# Side-chain substitutions in a minibinder against an MbtH-like protein

The target is an MbtH-like domain-containing protein from Actinomycetes.

Target sequence: MLSSNPFDDEQGSFFALINDEGQYSLWPTFAAVPDGWTVALGDPSRGVDGGVSRDEAMEFIDREWTTLQPAGKSHA

Starting binder sequence: SSPTDKQIALQMIRKLKKRFGNLSSEVDEKFSAVEKKLKDKADEDDEKILEIFEAFYDIVESIEKSKMSDEKKEKLILNILKILLQFLND

This is the structural model for those sequences.
Amino acid sequence: MLSSNPFDDEQGSFFALINDEGQYSLWPTFAAVPDGWTVALGDPSRGVDGGVSRDEAMEFIDREWTTLQPAGKSHA
Amino acid sequence: SSPTDKQIALQMIRKLKKRFGNLSSEVDEKFSAVEKKLKDKADEDDEKILEIFEAFYDIVESIEKSKMSDEKKEKLILNILKILLQFLND
């Protein structure tokens, strides 16, 4: 009994989010994405089915978020 | 008696604050703000509150166990708390 849960149902379903300052976060797919954040990993058009596992979102953020300082300038 | 969904969520955020509030004064302040905002919500407004706080509890635990740098962990926890506050303000 090395794994009690072979599915990721207990981890829920998540988006990785990014804002205009290059900051990242996680958010559960069953709740509306707050203003100022957009989905960087996942498919919001599919609702909860478009989410990824918590660990998948975490790995994405660790890999992609390499400059932790907020971007001080807005680019058009 | 059985706790309400709001009372369970409050216990979760208080446990997270106790474990992680010492990362920085900024983290501690944000946990306190979330706790205060949750306490002030009416019980009939707690649709999905428990599910959201369960998700946040799991996220924060995963961040702690991760190989991310301490600076990235702190920053990610802060960003998650900010989003949670935005959600609670609506």
């Amino acid at each position: 009994m090395l794994s009690s849960n072979p599915f990721d149902d207990e981890q829920g379903s998540f988006f990785a989010l990014i804002n205009d300052e290059g900051q990242y976060s996680l958010w559960p797919t069953f709740a509306a994405v707050p203003d100022g954040w957009t989905v960087a990993l996942g498919d919001p058009s599919r609702g909860v089915d478009g989410g990824v596992s918590r660990d998948e979102a975490m790995e994405f953020i660790d890999r992609e978020w390499t400059t932790l300082q907020p971007a001080g300038k807005s680019h058009a | 008696s059985s706790p309400t969904d709001k009372q369970i969520a409050l216990q979760m955020i208080r446990k997270l604050k106790k474990r992680f509030g010492n990362l920085s004064s900024e983290v501690d302040e944000k946990f306190s703000a979330v706790e205060k905002k949750l306490k002030d919500k009416a019980d009939e407004d707690d649709e999905k509150i428990l599910e959201i706080f369960e998700a946040f509890y799991d996220i924060v635990e995963s961040i702690e166990k991760s190989k991310m740098s301490d600076e990235k962990k702190e920053k990610l926890i802060l960003n998650i708390l900010k989003i949670l506050l935005q959600f609670l303000n609506d």

All structures and binding changes described here are computed predictions, not experimental observations.

## D58E, S62I and Q86D

In the starting binder, the first parent sequence, D58 forms a salt bridge with target R54, S62 hydrogen-bonds to the same arginine, and Q86 bonds to the backbone of target D35. With D58E, S62I and Q86D in place, the binder is predicted to underperform its parent. I62 lies against target R54 and M58, but E58 and D86 only graze the surface. The lost polar bonds probably outweigh the added nonpolar contact.

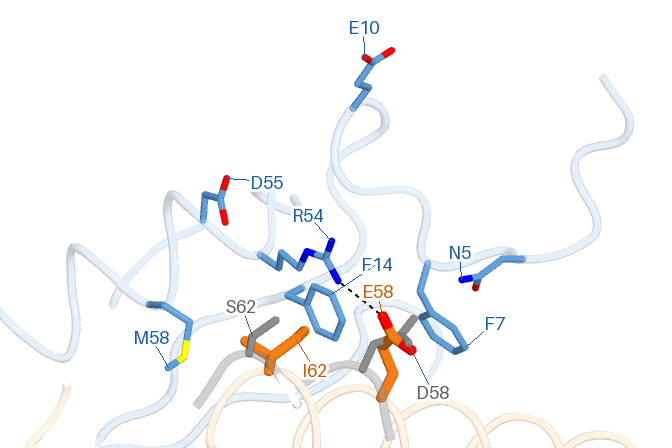
S62I and D58E near target R54 and M58, with old side chains gray, new ones orange and target residues blue. The close-ups each come from a single predicted structure, whose polar contacts are dashed; some don't hold up in repeat predictions, and the text doesn't count them.

## S66I, K72L and K75R

Binder S66 brushes target M58, and K75 rests on target W65. K72 forms a salt bridge with target D62 and hydrogen-bonds to the backbone of D62 and W65. Predicted binding worsens with S66I, K72L and K75R. I66 and R75 add contact, and L72 still meets target W65 and L68. Leucine cannot replace lysine's charged tip, however, which is the likely cost.

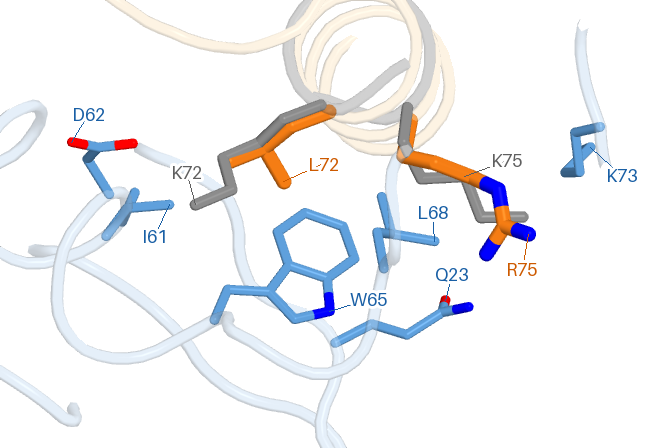
K72L and K75R beside target D62, W65 and L68.

## I63L, L76A and Q86F

Binder I63 contacts target M58, L76 nestles among target S25, L26, I61 and W65, and Q86 bonds to the target backbone. It would seem that I63L, L76A and Q86F leave predicted affinity lower. The binder shifts, L63 and A76 hardly reach the target, and F86 touches target P34 and D35 without a hydrogen bond. Alanine may be too small for this hydrophobic patch, though all three changes could contribute.

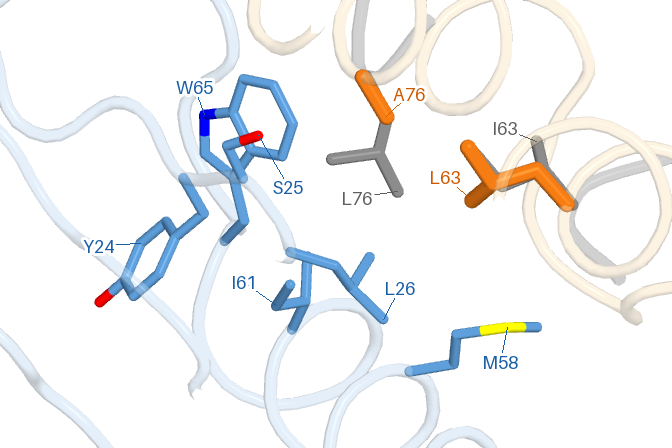
L76A and I63L with target L26, M58, I61 and W65.

## E51Y, I52R and K72R

Binder E51 and I52 lie against target F30, with I52 also touching A31, while K72 pairs with target D62. Relative to the parent sequence, E51Y, I52R and K72R seem to strongly disfavor complex formation in the model. No reliable binding arrangement emerges, so contacts cannot explain the result. Placing arginine against a nonpolar patch at position 52 is one possible cause.

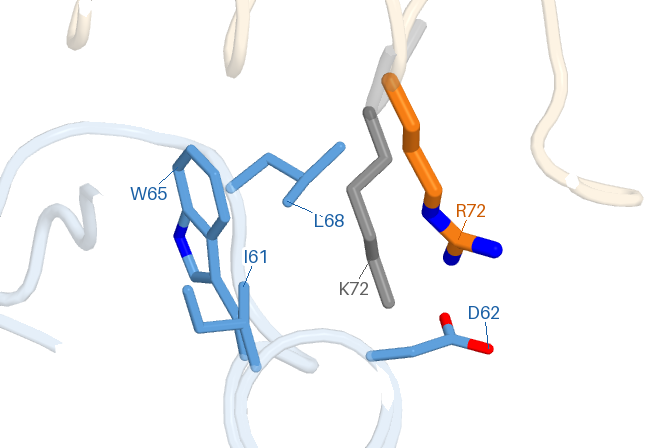
K72R near target D62 and W65, with the variant superimposed on the parent's pose.

## I59T, E71Y and N79Q

Binder I59 touches target F14 and L26, E71 touches target L68, and N79 hydrogen-bonds to target Q23 and the Y24 backbone. Under I59T, E71Y and N79Q, predicted affinity holds roughly steady, and the parent is kept. T59 bonds to target R54 as binder D58 and S62 release it. Y71 extends to target Q69 and P70, while Q79 loses the asparagine's hydrogen bonds. Gains and losses appear to cancel.

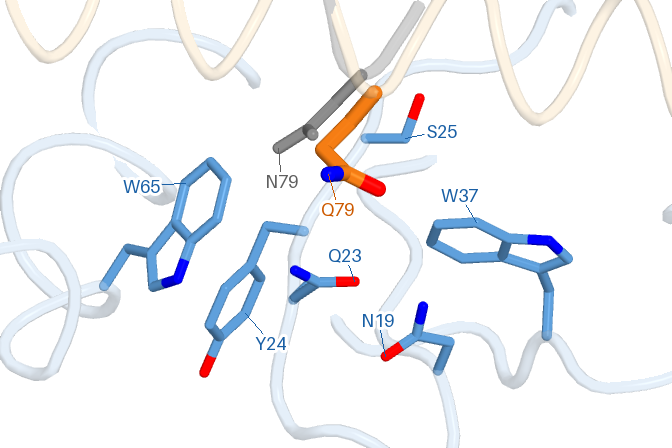
N79Q beside target Q23, Y24 and W37.

## E51A, L76V and F87W

Binder E51 meets target F30, L76 occupies the patch by target I61 and W65, and F87 rests on target W27. With E51A, L76V and F87W in place, the binder roughly matches the parent in predicted binding and does not replace it. A51 and W87 retain their partners, but V76 touches only W65. Either a modestly smaller hydrophobic residue is tolerable at 76, or the other substitutions compensate.

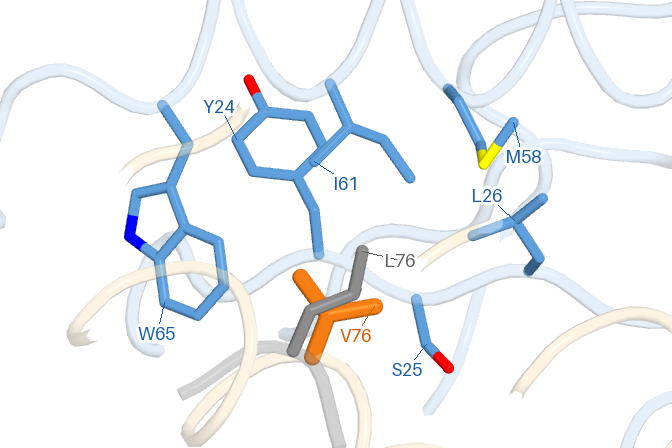
L76V with target S25, L26, I61 and W65.

## I59L, S62K and I83D

Binder I59 lies by target F14 and L26, S62 bonds to target R54, and I83 sits among target W27, P34 and W37. Predicted binding improves with I59L, S62K and I83D, and this variant becomes the parent sequence. D83 retains the isoleucine's neighbors and adds hydrogen bonds to target S25 and W37. A serine hydroxyl and an indole NH are good donors for a carboxylate, so this largely nonpolar site can plausibly reward a polar group. L59 adds contact with R54, and K62 reaches target M58 despite lying near R54's like charge. No single substitution can be credited.

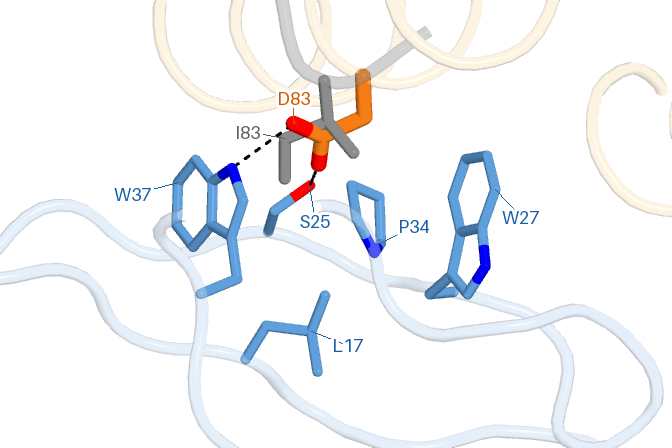
I83D among target S25, W27, P34 and W37.

## K48E, E54Q and L59N

In the new parent, binder K48 and E54 only skim target F30 and F7, respectively, while L59 contacts target F14, L26 and R54. It would seem that K48E, E54Q and L59N leave predicted affinity higher, and all three are carried forward into the next parent. N59 stays against L26 and hydrogen-bonds to R54, whereas E48 remains peripheral and Q54 makes no lasting contact. Elsewhere, binder I52 gains target W27 and I80 gains target S25, as contacts with target N5 and F7 fade. The new bond and this adjusted fit may both help.

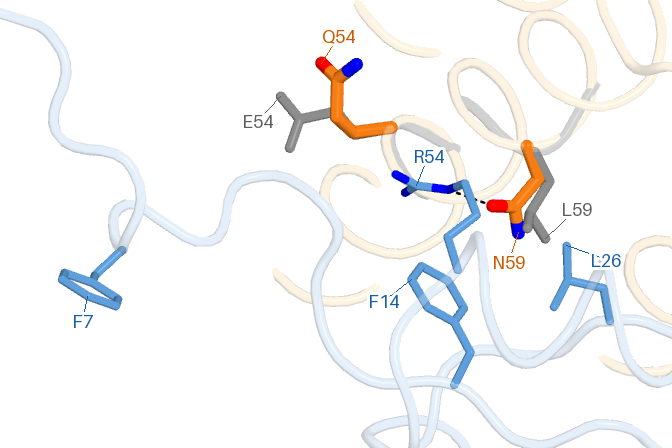
L59N and E54Q near target F7, F14, L26 and R54.

## E48D, K62I and Q86N

Binder E48 grazes target F30 and A31, K62 now forms a salt bridge with target D55, and Q86 bonds to the target D35 backbone. Relative to the parent sequence, E48D, K62I and Q86N seem to disfavor complex formation in the model. I62 keeps contact with target R54 and M58 but cannot pair with D55. The shorter D48 and N86 largely fall away. Lost charge pairing and reach are the probable reasons.

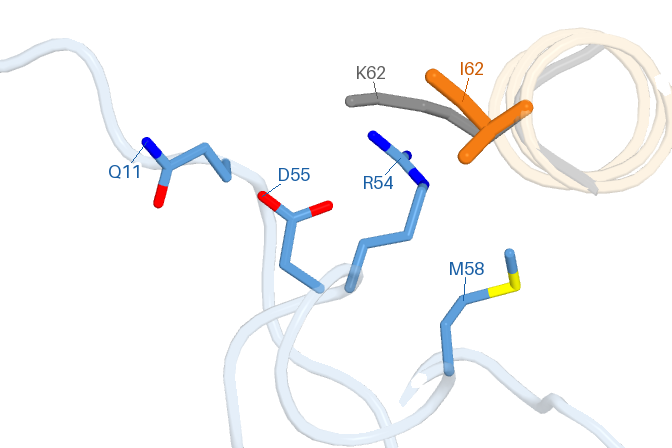
K62I beside target R54, D55 and M58.

## E51W, I52A and L76Q

Binder E51 touches target F30, I52 spans target W27, P28 and F30, and L76 contacts target S25, I61 and W65. Under E51W, I52A and L76Q, predicted affinity goes down sharply. The model cannot place the binder with confidence. Weakening hydrophobic contacts on two helices while adding a bulky tryptophan could be responsible, but this is conjecture.

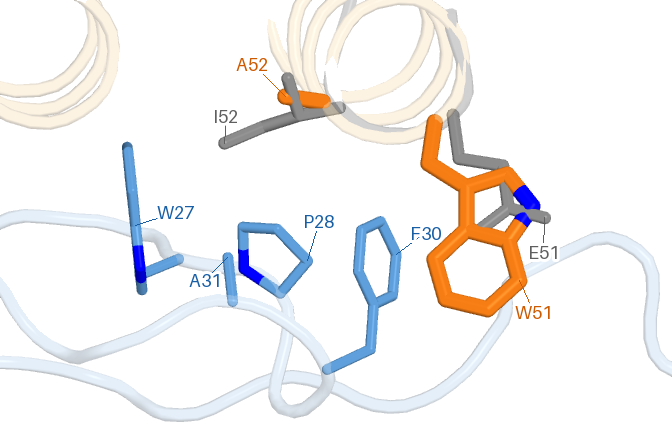
E51W and I52A near target W27, P28 and F30, with the variant superimposed on the parent's pose.

## I63L, E71R and D83P

Binder I63 meets target M58, E71 meets target L68, and D83 hydrogen-bonds to target S25 and W37. With I63L, E71R and D83P in place, the binder is expected to underperform the parent. All three keep their nonpolar contacts, but P83 lacks the aspartate's hydrogen bonds and may strain its helix. New bonds from the binder's N79 backbone to S25 and from Q86 to W37 apparently do not compensate.

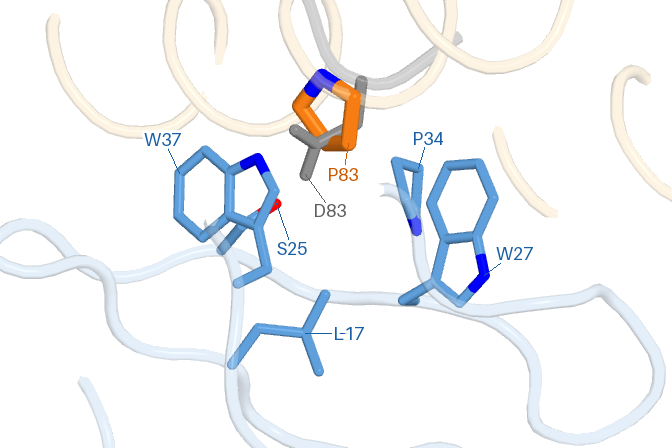
D83P among target S25, W27, P34 and W37.

## L76T, D83G and L84R

Binder L76 rests against target I61 and W65, D83 bonds to target S25 and W37, and L84 brushes target W27. Predicted binding worsens greatly with L76T, D83G and L84R. T76 and G83 scarcely touch the target, R84 meets target F7, and the binder moves, losing its hold on target F30. Stripping two well-seated side chains from one helix probably undermines the arrangement.

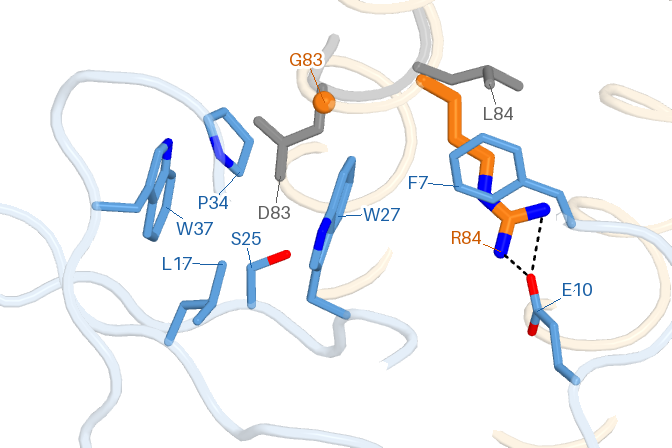
D83G and L84R with target F7, S25, W27 and W37.

## A55G, K72G and L84S

Binder A55 touches target P28, K72 bonds to target D62 and W65, and L84 lies at the edge of target W27. It would seem that A55G, K72G and L84S leave predicted affinity far lower. None of the new residues keeps a steady contact, and the binder shifts, loosening its fit against target W27 and M58. Besides removing the lysine's bonds, the glycines may destabilize their helices.

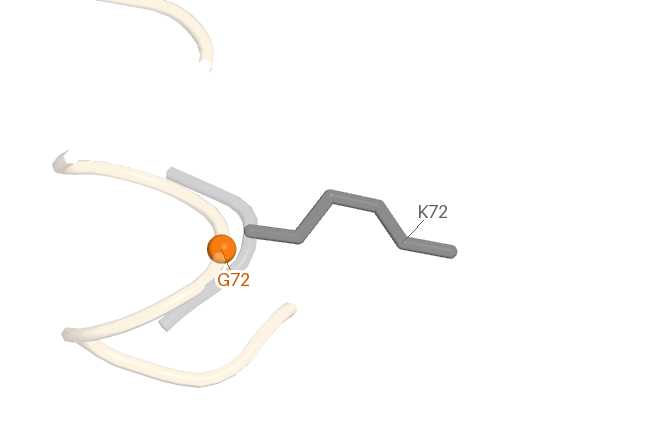
K72G, with the old binder superimposed on the new pose and no target residue near enough to draw.

## D58Y, K72H and Q86N

Binder D58 now only skims target R54, while K72 pairs with target D62 and Q86 bonds to the target D35 backbone. Relative to the parent sequence, D58Y, K72H and Q86N seem to disfavor the modelled complex. H72 retains the backbone bond to target W65 but loses its bonds to D62, as suits a shorter, mostly neutral side chain. N86 again falls short, and Y58 adds little. The missing polar bonds probably account for the decline.

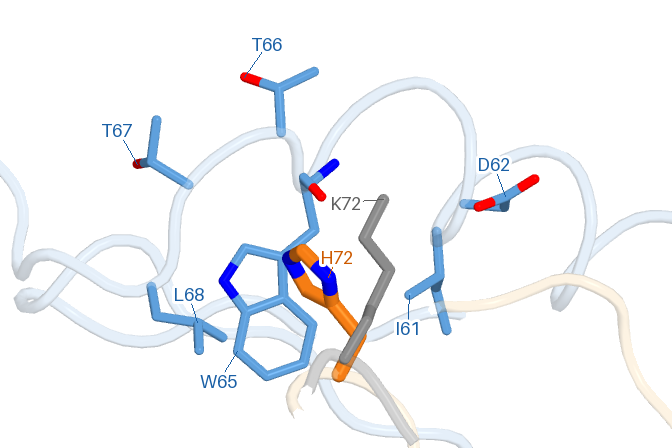
K72H beside target D62, W65 and L68.

## L76V, N79W and F87I

Binder L76 contacts target S25, I61 and W65, N79 bonds to the target Y24 backbone, and F87 covers target W27 and A31. Under L76V, N79W and F87I, computed affinity goes down steeply. W79 touches target Q23, W37 and W65 but loses the backbone bond, while V76 and I87 cover less surface. Binder I52 also leaves target W27 and F30. Since L76V appeared earlier without a net penalty, suspicion falls more on the other two, particularly the bulky tryptophan.

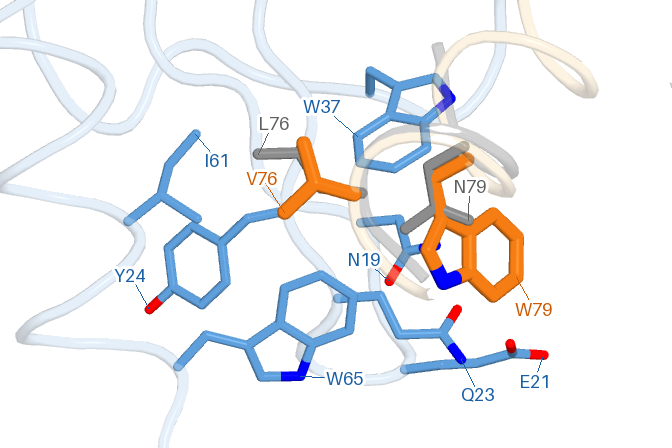
N79W and L76V with target Q23, Y24, W37 and W65.

## N59D, L76Q and D83V

Binder N59 hydrogen-bonds to target R54, L76 lies against target I61 and W65, and D83 bonds to target S25 and W37. With N59D, L76Q and D83V in place, the binder is predicted to underperform the parent. D59 gains a salt bridge with R54, but Q76 makes only glancing contact, and V83 fills its site without side-chain hydrogen bonds. Those losses appear to outweigh the new charge pair.

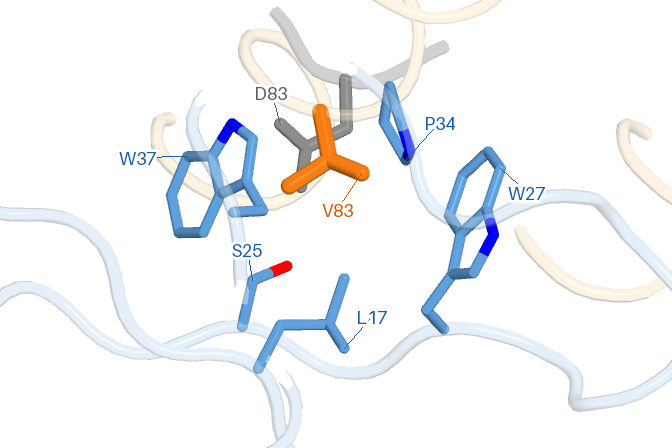
D83V among target S25, W27, P34 and W37.

## N59A, E71M and D83P

Binder N59 engages target L26 and R54, E71 touches target L68, and D83 bonds to target S25 and W37. Predicted binding worsens greatly with N59A, E71M and D83P. A59 hardly reaches its neighbors, M71 has no stable partner, and P83 again forgoes the aspartate's bonds. The drop exceeds that of the earlier proline variant, suggesting an added cost at 59 or 71.

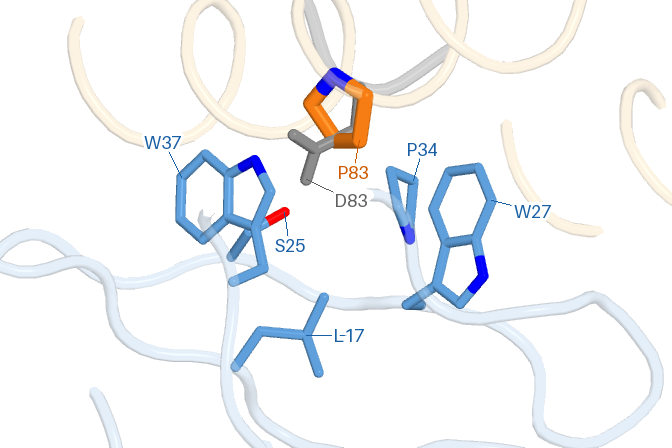
D83P beside target S25, W27 and W37.

## K62Y, I63F and L84W

Binder K62 pairs with target D55 and, like I63, touches target M58, while L84 brushes target W27. It would seem that K62Y, I63F and L84W leave predicted affinity much lower. Y62 retains only target R54, F63 stays on M58, and W84 settles against W27. The lost salt bridge and crowding by aromatic rings may contribute, though the contacts do not fully explain so large a change.

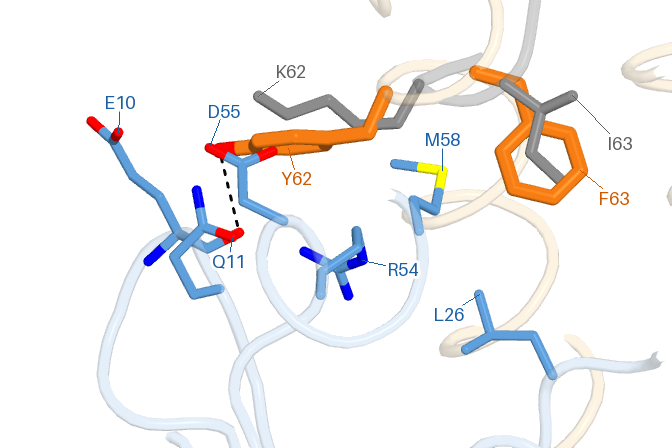
K62Y and I63F near target R54, D55 and M58.

## What the predictions favor

The best design carries K48E, E54Q, I59N, S62K and I83D relative to the start. It is predicted to bind far better, with a confidently modelled interface.

Final binder sequence: SSPTDKQIALQMIRKLKKRFGNLSSEVDEKFSAVEKKLKDKADEDDEEILEIFQAFYDNVEKIEKSKMSDEKKEKLILNILKDLLQFLND

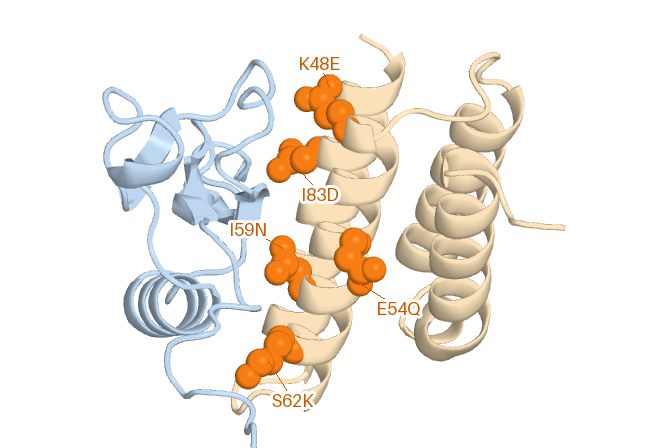
The final complex, with the target pale blue, the binder pale orange and side chains that differ from the start as orange spheres.

Because substitutions came in groups, preferences at individual positions remain inferences. The predictions favor a hydrophobic framework across two binder helices: I52 against target W27, P28 and F30, I63 against M58, L76 against I61 and W65, and an aromatic residue at 87 against W27. Valine can be tolerated at 76, but every variant with alanine or a polar residue there fares worse.

Within that framework, the model favors polar side chains of the right length. Binder D83 accepts hydrogen bonds from target S25 and W37, and N59 accepts one from target R54. Lysines at 62 and 72 pair with target D55 and D62, respectively, while their carbon chains lie against nonpolar surface. Binder N79 and Q86 reach the target backbone at Y24 and D35.

The predictions argue against replacing K72, shortening Q86, putting glycine or proline in the contact helices, and trading well-placed polar bonds for hydrophobic bulk.